# Mutating a minibinder against an HNH endonuclease

The site on this target, an HNH endonuclease from Pseudomonadota, mixes nonpolar side chains with acidic ones and exposed backbone groups. Covering such a surface poses a chemical problem: any polar group that loses its water needs a new partner. All structures and outcomes below came from computational prediction, and none was tested by experiment.

Target sequence: MFLKKQHLMESIGAECNNWRNNWSYVQHQKKMVIFGAWDYQTDNDKALILHKDWQTKDGRKQPGYTEAIKHIEFLKQGYELYTFSQENISGDDENPKVGTIGQDVERRVLKFIDGGWYAYKDDYLYLPDEIEYSELKYHEGSRKLIQVNAYERNRDAREKCIKIHGAICKACGFDFERTYGEHGKGFIHVHHIVPISLIGKRYVVNPETDLIPLCPNCHAMVHRYKDNELGLDALKALILS

Starting binder sequence: DDVPELFGELAELARAVEDYPTFVRRARAIVERYRPRLDPELDPQVRRYFRSYLAHAEGVFARRARERRRR

Predicted complex (target, then binder):
């Protein structure tokens, strides 16, 4: 039972203090926190992974709760939340028994609602020059794409671009902070004028001349036709017409 | 394939030159020097990227000129 979870967690380098009793796991090198997500506590959008009422059961402290709370604190320190699926085969949600478990961990977003910690689907929008597609490992006999935001690999250059050019679209002038206030502060896409695939691994990006801030709408229009990407001058001309 | 070297040289030129007309003239000369060394099937893409680079650089040099006047 717990050996299935232990094997999965060890395959990704995750650890916990007690394999028999833990509900959650941590991988410190990759800054991951991993929870099991029971099928009966999961719907299309979210899974309940921890609740304040689980601290005790039948008058006894539950050993997994204390460590799970510690793992939640790592999420506040910038660790990323992941879940794997757990099938309950017992027919009794108060006394679940693990059947099949998912062989993949999936990235989630944590929300705390009415005493429960919920793992939501990640709704991040990806665009072509912020995403690299790669073949994914199997998940119960299927393949799943791991989306990699290409701009996350060079965060220093992205930050310098925004500092130099501002968080205002160079094509249409859209300003997220002006429209959405503090919620929109600093939000903008950063576009590589020369595709990352052509620049390669030895090219030193110059944030001033090689990168340009674009709103998501304009950024999508640049990439609308894969074989005929729209240049900045042409995009501006379309906007003004 | 020398496309990274071409755009690396353009980035260095942008650091070394103070005005946009001089940048454009010398940038075009650099592109022509690289053209025989590039895969001809990439030529349409390189031209498109170069035009976008020039369009963006115009704003860069305008900002730099404005900042120089404030100093």
């Amino acid at each position: 039972m717990f050996l299935k979870k232990q094997h999965l967690m060890e395959s990704i380098g995750a650890e916990c203090n007690n394999w028999r009793n833990n509900w959650s796991y941590v991988q410190h090198q990759k800054k991951m926190v991993i929870f099991g997500a029971w099928d009966y506590q999961t719907d299309n959008d979210k899974a309940l992974i921890l609740h304040k009422d689980w601290q005790t059961k039948d008058g006894r402290k539950q050993p997994g709760y204390t460590e799970a709370i510690k793992h939640i604190e790592f999420l506040k320190q910038g660790y990323e939340l992941y879940t794997f699926s757990q099938e309950n085969i017992s027919g009794d949600d108060e006394n679940p028994k693990v059947g099949t478990i998912g062989q993949d961990v999936e990235r989630r977003v944590l929300k705390f609602i009415d005493g429960g910690w919920y793992a939501y689907k990640d709704d991040y929008l990806y665009l072509p020059d912020e995403i690299e597609y790669s073949e994914l490992k199997y998940h119960e006999g299927s393949r799943k794409l791991i989306q990699v935001n290409a701009y996350e690999r060079n965060r220093d250059a992205r930050e310098k671009c925004i500092k130099i050019h501002g968080a205002i679209c160079k094509a249409c002038g859209f300003d997220f902070e002006r429209t959405y206030g503090e919620h929109g502060k600093g939000f903008i896409h950063v576009h590589h004028i020369v595709p990352i695939s052509l620049i390669g691994k030895r090219y030193v990006v110059n944030p001033e001349t090689d990168l340009i801030p674009l709103c998501p709408n304009c950024h999508a229009m640049v990439h609308r036709y894969k074989d005929n990407e729209l240049g900045l001058d042409a995009l501006k001309a379309l906007i003004l017409s | 394939d020398d496309v990274p070297e071409l755009f690396g040289e353009l980035a260095e030129l942008a650091r070394a030159v103070e005005d946009y007309p001089t940048f454009v003239r010398r940038a075009r000369a650099i592109v022509e020097r690289y053209r025989p060394r590039l895969d001809p099937e990439l030529d349409p893409q390189v031209r498109r990227y170069f035009r976008s680079y020039l369009a963006h650089a115009e704003g860069v040099f305008a900002r730099r000129a404005r900042e120089r006047r404030r100093r």

The 71-residue binder met the target through its first and third helices. Helix 1 lay against target L198, I199 and Y203, while helix 3 ran past target P195, E208 to I212, and D233. Each candidate was built from and compared with the incumbent, the best design up to that point. Every mutation is in the binder.

## R15H, R48N and R64W

My read on R15H, R48N and R64W together was a probable loss in affinity. In the starting design, R15 of helix 1 rested on target N206. In helix 3, R48 hydrogen-bonded to the backbone of target E229, and R64 formed a salt bridge with target E208. The candidate could not be placed reliably. Removing these arginines may have cost polar anchors, but no single mutation could be blamed.

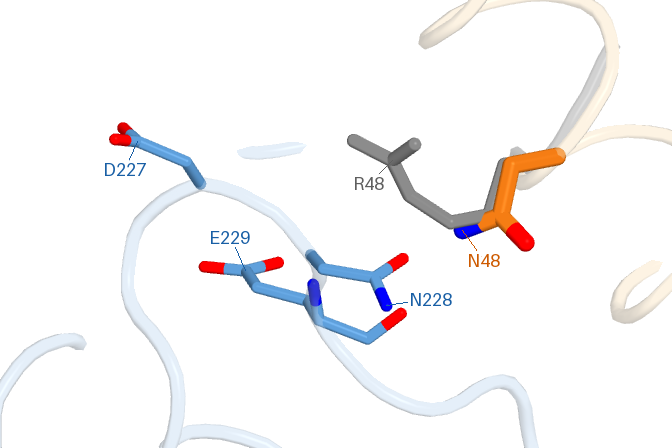
R48N overlaid on the earlier pose near target D227, N228 and E229, with the old side chain gray, the new one orange and target residues blue. In every panel, a dashed line is a polar contact in that particular model; the text follows the consensus of the predictions, so the two can differ.

## P4E

The P4E variant's affinity was estimated to be close to the incumbent's. Near the start of helix 1, glutamate leaned on target I199 as proline had, presumably through its methylene groups, and found no charged partner. Binder Y49 lost its contact with target V194 at no evident cost. The starting design stayed.

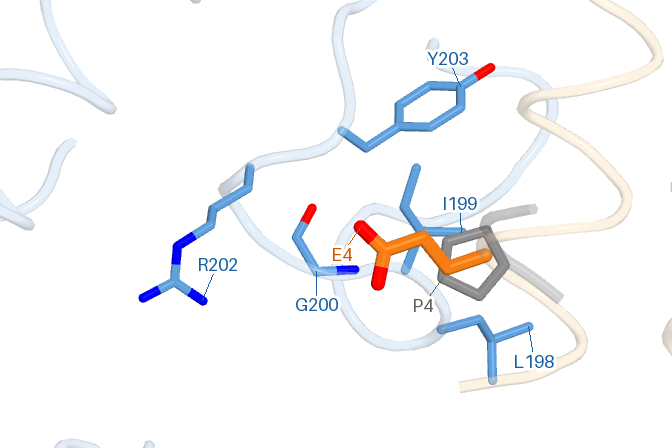
P4E beside target L198, I199, R202 and Y203.

## A55D

With the incumbent as the baseline, A55D left predicted affinity about level. This helix 3 alanine had only grazed target D233. Aspartate pressed against it, bringing like charges together. The extra contact may have offset the repulsion, or water may have screened it. The mutation was not kept.

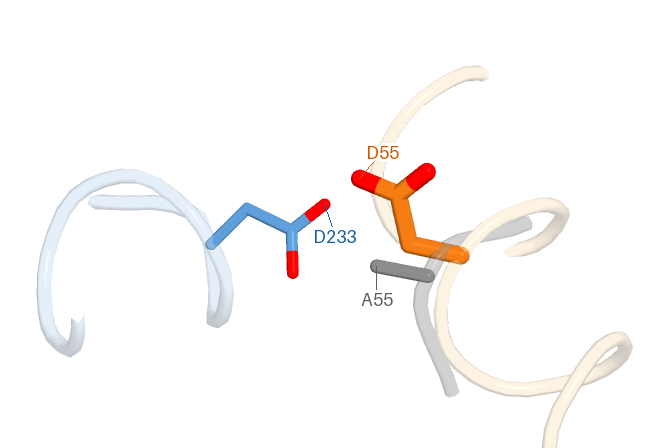
A55D next to target D233.

## A11Q

After A11Q, the binder showed a large predicted gain in affinity. The helix 1 alanine had been too short to do more than brush target Y203, N206, T209 and D210. Glutamine hydrogen-bonded to Y203, D210 and the backbone of target V204, and lay against N206. Its amide both donates and accepts hydrogen bonds, which probably suited this cluster of polar groups. This candidate became the incumbent.

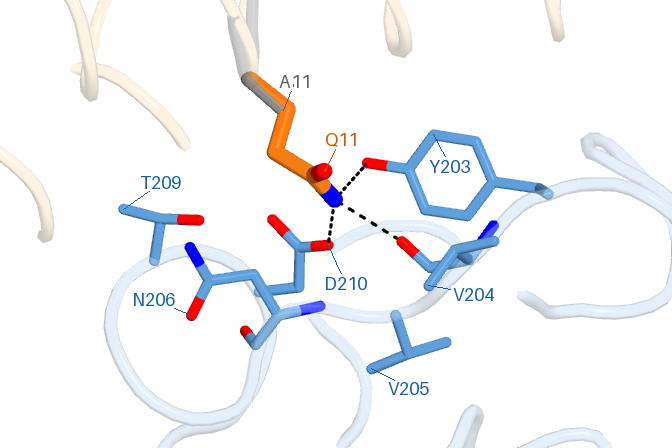
A11Q among target Y203, V204, N206 and D210, with the old binder overlaid on the new pose.

## R15S, L42A and R63Y

R15S, L42A and R63Y in the binder likely made it far poorer than the incumbent. R15 had only skimmed target N206, but in helix 3, L42 had covered target L198, and R63 had met target I164 and paired with E208. No dependable pose emerged. Lost nonpolar cover and a lost salt bridge were both plausible causes, and the candidate was dropped.

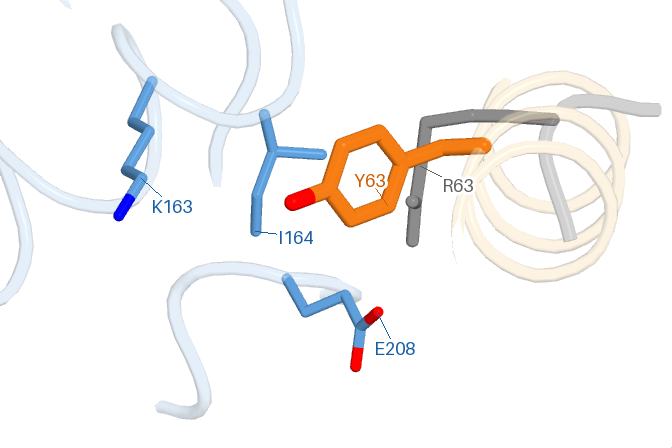
R63Y near target K163, I164 and E208.

## A55F

I read A55F as a probable gain in affinity. Where alanine had touched only target D233, phenylalanine spread across L232, D233 and K236, and binder H56 gained a contact with target L211. A ring can rest on a leucine and on the hydrocarbon stem of a lysine, so the gain plausibly came from covering surface that neither alanine nor aspartate had reached. A55F joined A11Q in the incumbent.

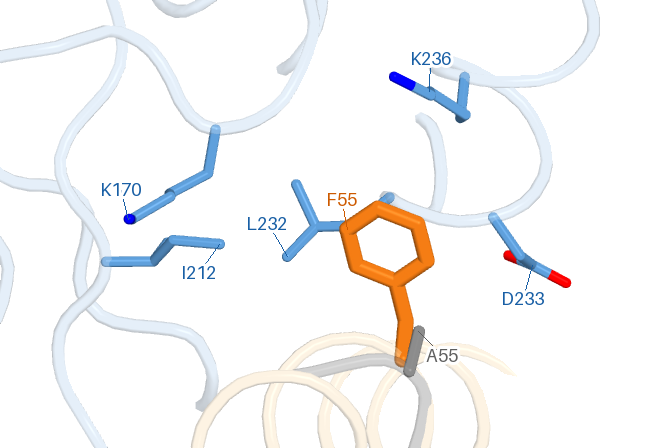
A55F beside target I212, L232, D233 and K236.

## Q11L, R15F and F55L

The variant carrying Q11L, R15F and F55L was estimated to bind far more weakly than the incumbent, and its placement was uncertain. Leucine could not make the side-chain hydrogen bonds of Q11 to target Y203, V204 and D210, which made Q11L a natural suspect. However, the ring over target L232 and K236 went too, as did the arginine near N206, so the causes stayed entangled. Nothing was kept.

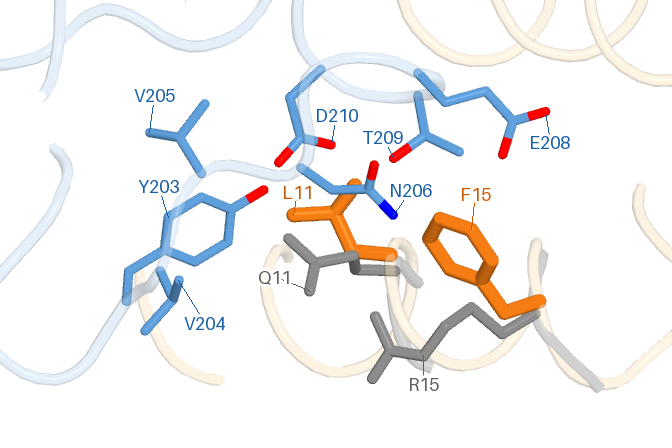
Q11L and R15F overlaid on the earlier pose near target Y203, V204, N206 and D210.

## V3E

Against the incumbent baseline, V3E lowered predicted affinity sharply. Valine in helix 1 had sat on target L198, whereas glutamate held no stable contact. Binder F7 and V46 picked up L198, but Q11 lost its hydrogen bond to target Y203, and H56 lost L211. A carboxylate probably preferred water to the leucine surface, and the disturbance appeared to spread along the interface. V3 stayed.

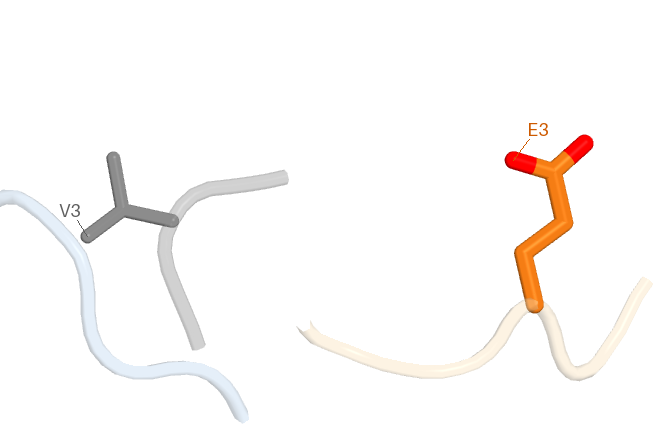
V3E, with the old binder overlaid on the new pose and no target residue near enough to draw.

## P4L, Y49V and Y53K

With P4L, Y49V and Y53K, the binder was predicted to gain affinity. Leucine kept the proline's contact with target I199 and extended to R202 and Y203. In helix 3, Y49 had lain on target P195 and L198, and the smaller valine settled on V194 and P195. Y53 had rested on target I193 and T209 and hydrogen-bonded to T209 and D210; lysine replaced all that with a salt bridge to D210.

Binder F7 also gained target I199 and Q45 gained L198, while H56 stopped resting on L211. Closer nonpolar fit and charge pairing could each have helped, but no candidate separated them. All three mutations entered the incumbent.

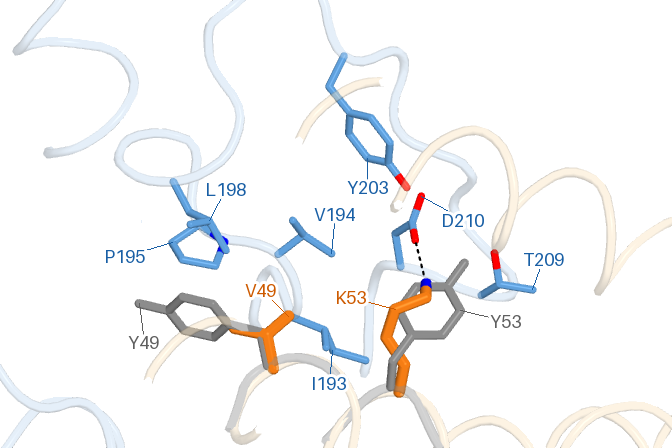
Y53K and Y49V near target I193, V194, P195, T209 and D210.

## D1N

D1N was likely on par with the incumbent as a binder. Aspartate and asparagine alike made only glancing contact with target I199 and R202. The charge on this terminal loop residue apparently mattered little, even near an arginine. D1 was retained.

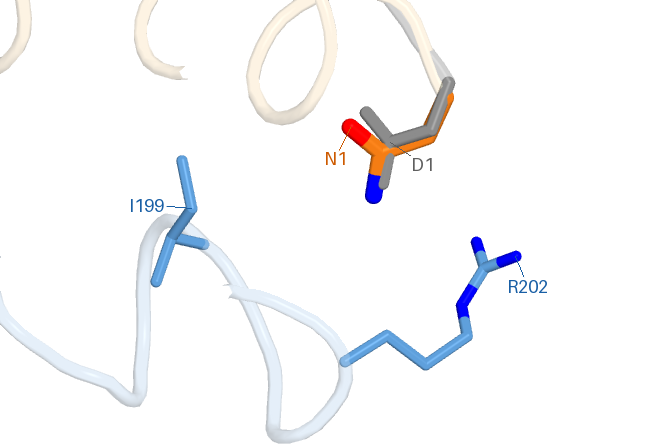
D1N near target I199 and R202.

## R48P

My reading of R48P was a probable large loss in affinity. Arginine had hydrogen-bonded to the backbone of target E229, and the proline candidate had no trustworthy pose. Proline cannot donate that bond, and it also lacks the backbone NH that a helix needs. Either defect could have been responsible, so the result did not measure the value of the arginine's bond alone. R48 stayed.

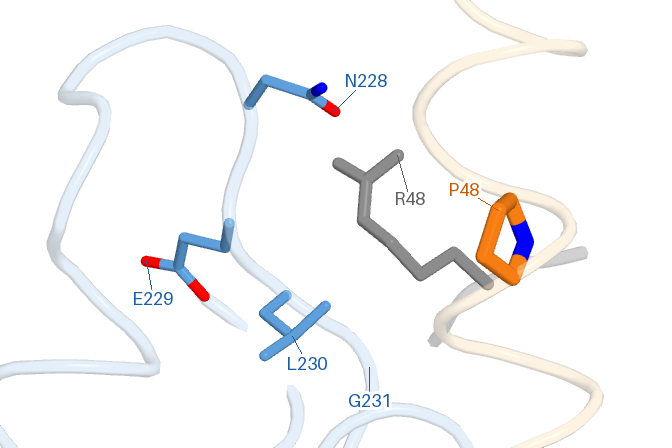
R48P overlaid on the earlier pose near target N228, E229, L230 and G231.

## D1N, V3A and D43L

For D1N, V3A and D43L together, estimated affinity was close to the incumbent's. Residue 1 remained marginal, and residue 43 in helix 3 stayed off the target. Alanine still touched target L198, now joined by binder L42 and V46. Binder V49 gained target I193, while L4 lost I199 and R202. Set beside V3E, this suggested that nonpolar character mattered more than size at position 3. The incumbent was unchanged.

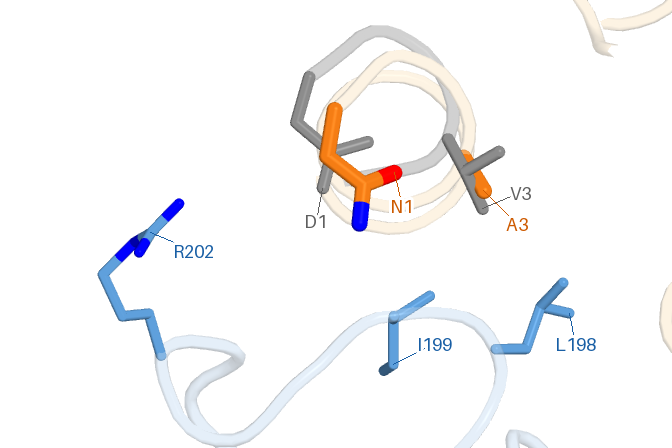
V3A and D1N near target L198, I199 and R202.

## E5D

Relative to the incumbent, E5D held predicted affinity near baseline. Neither acid made lasting contact with the target from this helix 1 position, so shortening the side chain while preserving its charge probably changed nothing the target encountered. It was not adopted.

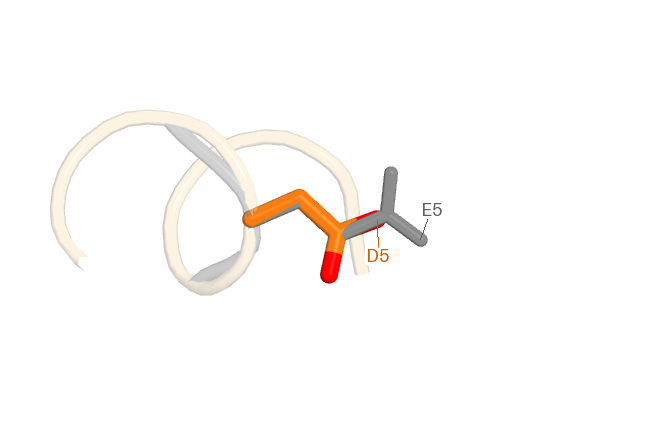
E5D, with no target residue near enough to draw.

## E41A

After E41A, the binder showed predicted parity with the incumbent. Neither glutamate nor alanine engaged the target from this part of helix 3. Alanine favors helices, but any such benefit did not register, and E41 remained.

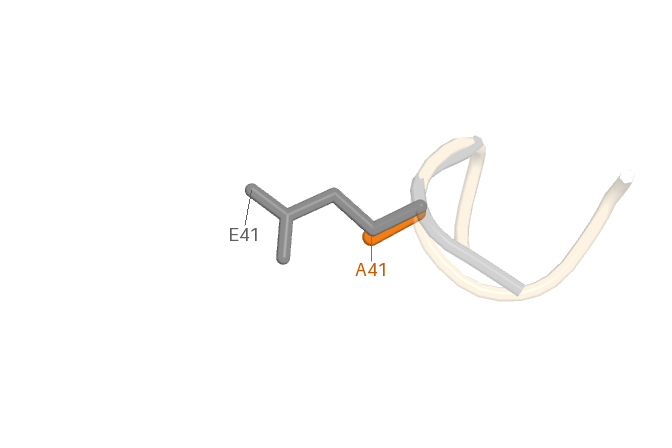
E41A, with no target residue within drawing range.

## V46M, R48F and H56R

V46M, R48F and H56R likely gave a much poorer binder, for which no reliable pose was found. All three lay in helix 3. V46 had hardly reached target L198, and R48 had bonded to the E229 backbone. H56 had nestled among target H165, I193, T209 and I212 while hydrogen-bonding to the backbone of E208 and L211. Arginine may have fitted that niche badly, and phenylalanine could not replace the bond from R48, but neither effect was isolated. The candidate was discarded.

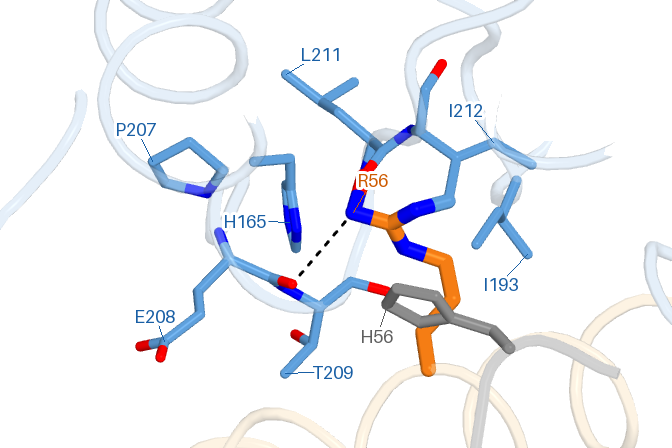
H56R near target H165, I193, E208, T209, L211 and I212.

## Q45F, F55D and H56F

I read Q45F, F55D and H56F as probably a large loss in affinity. In helix 3, F45 added target P195 to the glutamine's contact with L198. D55 gave up the ring's contacts with target I212, L232 and K236 and sat against the like charge of D233. F56 occupied much the same niche as histidine, without its backbone hydrogen bonds.

The pose shifted, binder V3 left target L198, and R51 lost its salt bridge to D233. Aspartate had been tolerated in place of alanine at 55, so repulsion alone seemed a weak explanation; the lost ring contacts and hydrogen bonds may have mattered more. None was kept.

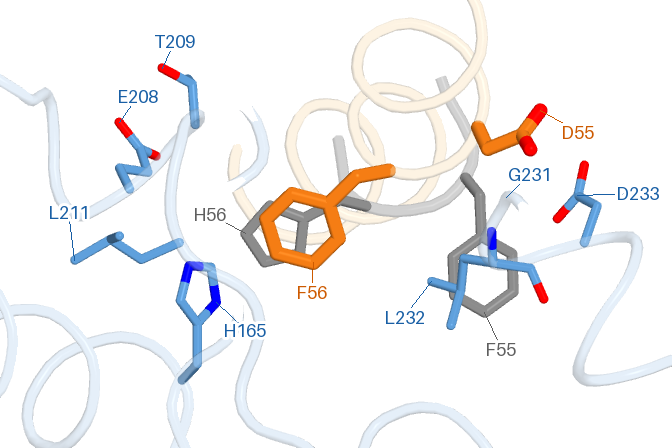
H56F and F55D near target H165, E208, L211, L232 and D233.

## L42R, F55M and V60I

The L42R, F55M and V60I variant was estimated to fall far below the incumbent in affinity. Along helix 3, L42 had just brushed target L198, F55 had covered I212, L232 and K236, and V60 had rested on E208. No credible pose remained to explain the result. A charge near L198, a flexible chain replacing the ring, or crowding at 60 could each have contributed. The incumbent stood.

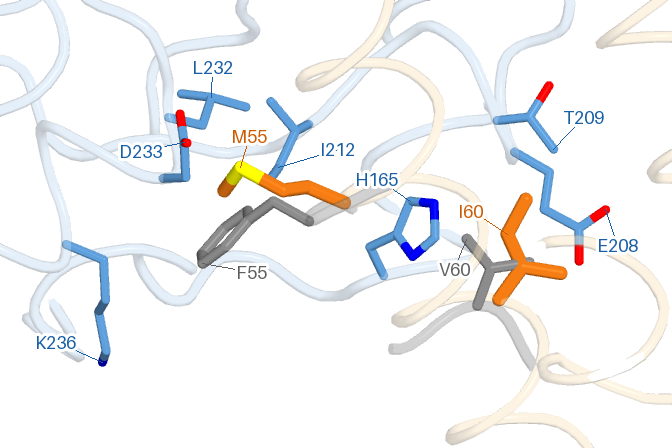
F55M and V60I overlaid on the earlier pose near target E208, I212, L232 and K236.

## D43L

With the incumbent as the baseline, D43L kept predicted affinity roughly unchanged. Neither side chain made a persistent target contact, as in the earlier combination containing this mutation. The added nonpolar surface apparently had nothing on the target to cover, and D43 was retained.

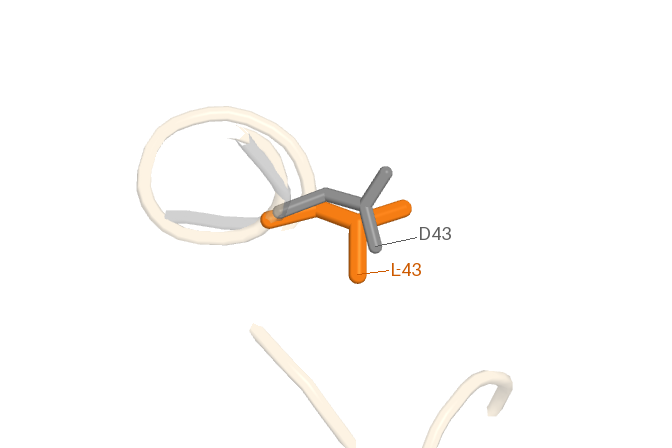
D43L, with no target residue close enough to draw.

## The resulting design

The best design overall carried P4L, A11Q, Y49V, Y53K and A55F. It was predicted to bind far better than the start, with a confidently modelled interface.

Final binder sequence: DDVLELFGELQELARAVEDYPTFVRRARAIVERYRPRLDPELDPQVRRVFRSKLFHAEGVFARRARERRRR

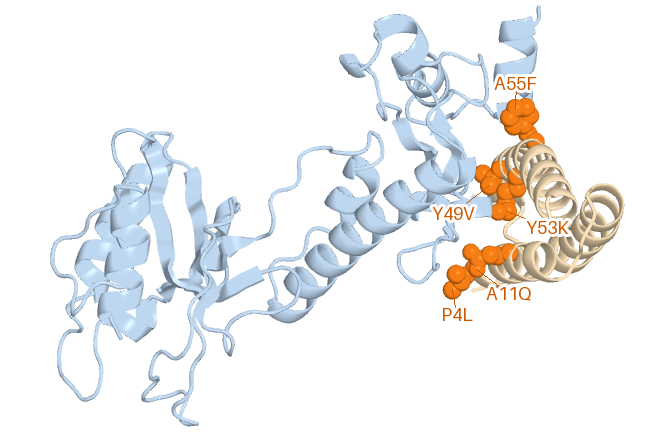
The whole final complex, with the target pale blue, the binder pale orange and side chains that differ from the start as orange spheres.

## What this target wants

The predictions most clearly favored glutamine at binder position 11, bonding to target Y203, D210 and the V204 backbone, and phenylalanine at 55, covering target I212, L232 and K236. They also favored nonpolar side chains at 3, 4, 7 and 49 over the patch formed by target V194, P195, L198, I199 and Y203, although L4 and V49 were supported only as a group with K53.

On the polar side, the favored design paired binder R51, K53 and R64 with target D233, D210 and E208, respectively. Binder R48, S52 and H56 bonded to the target backbone, with H56 combining a compact ring and hydrogen bonding. Most of these roles rested on modelled contacts or combined mutations.

The predictions argued against glutamate at 3 and proline at 48 and, less directly, against replacing Q11, F55 or H56. The mutations tried at 1, 5, 41 and 43, at or beyond the edge of the interface, offered no predicted advantage.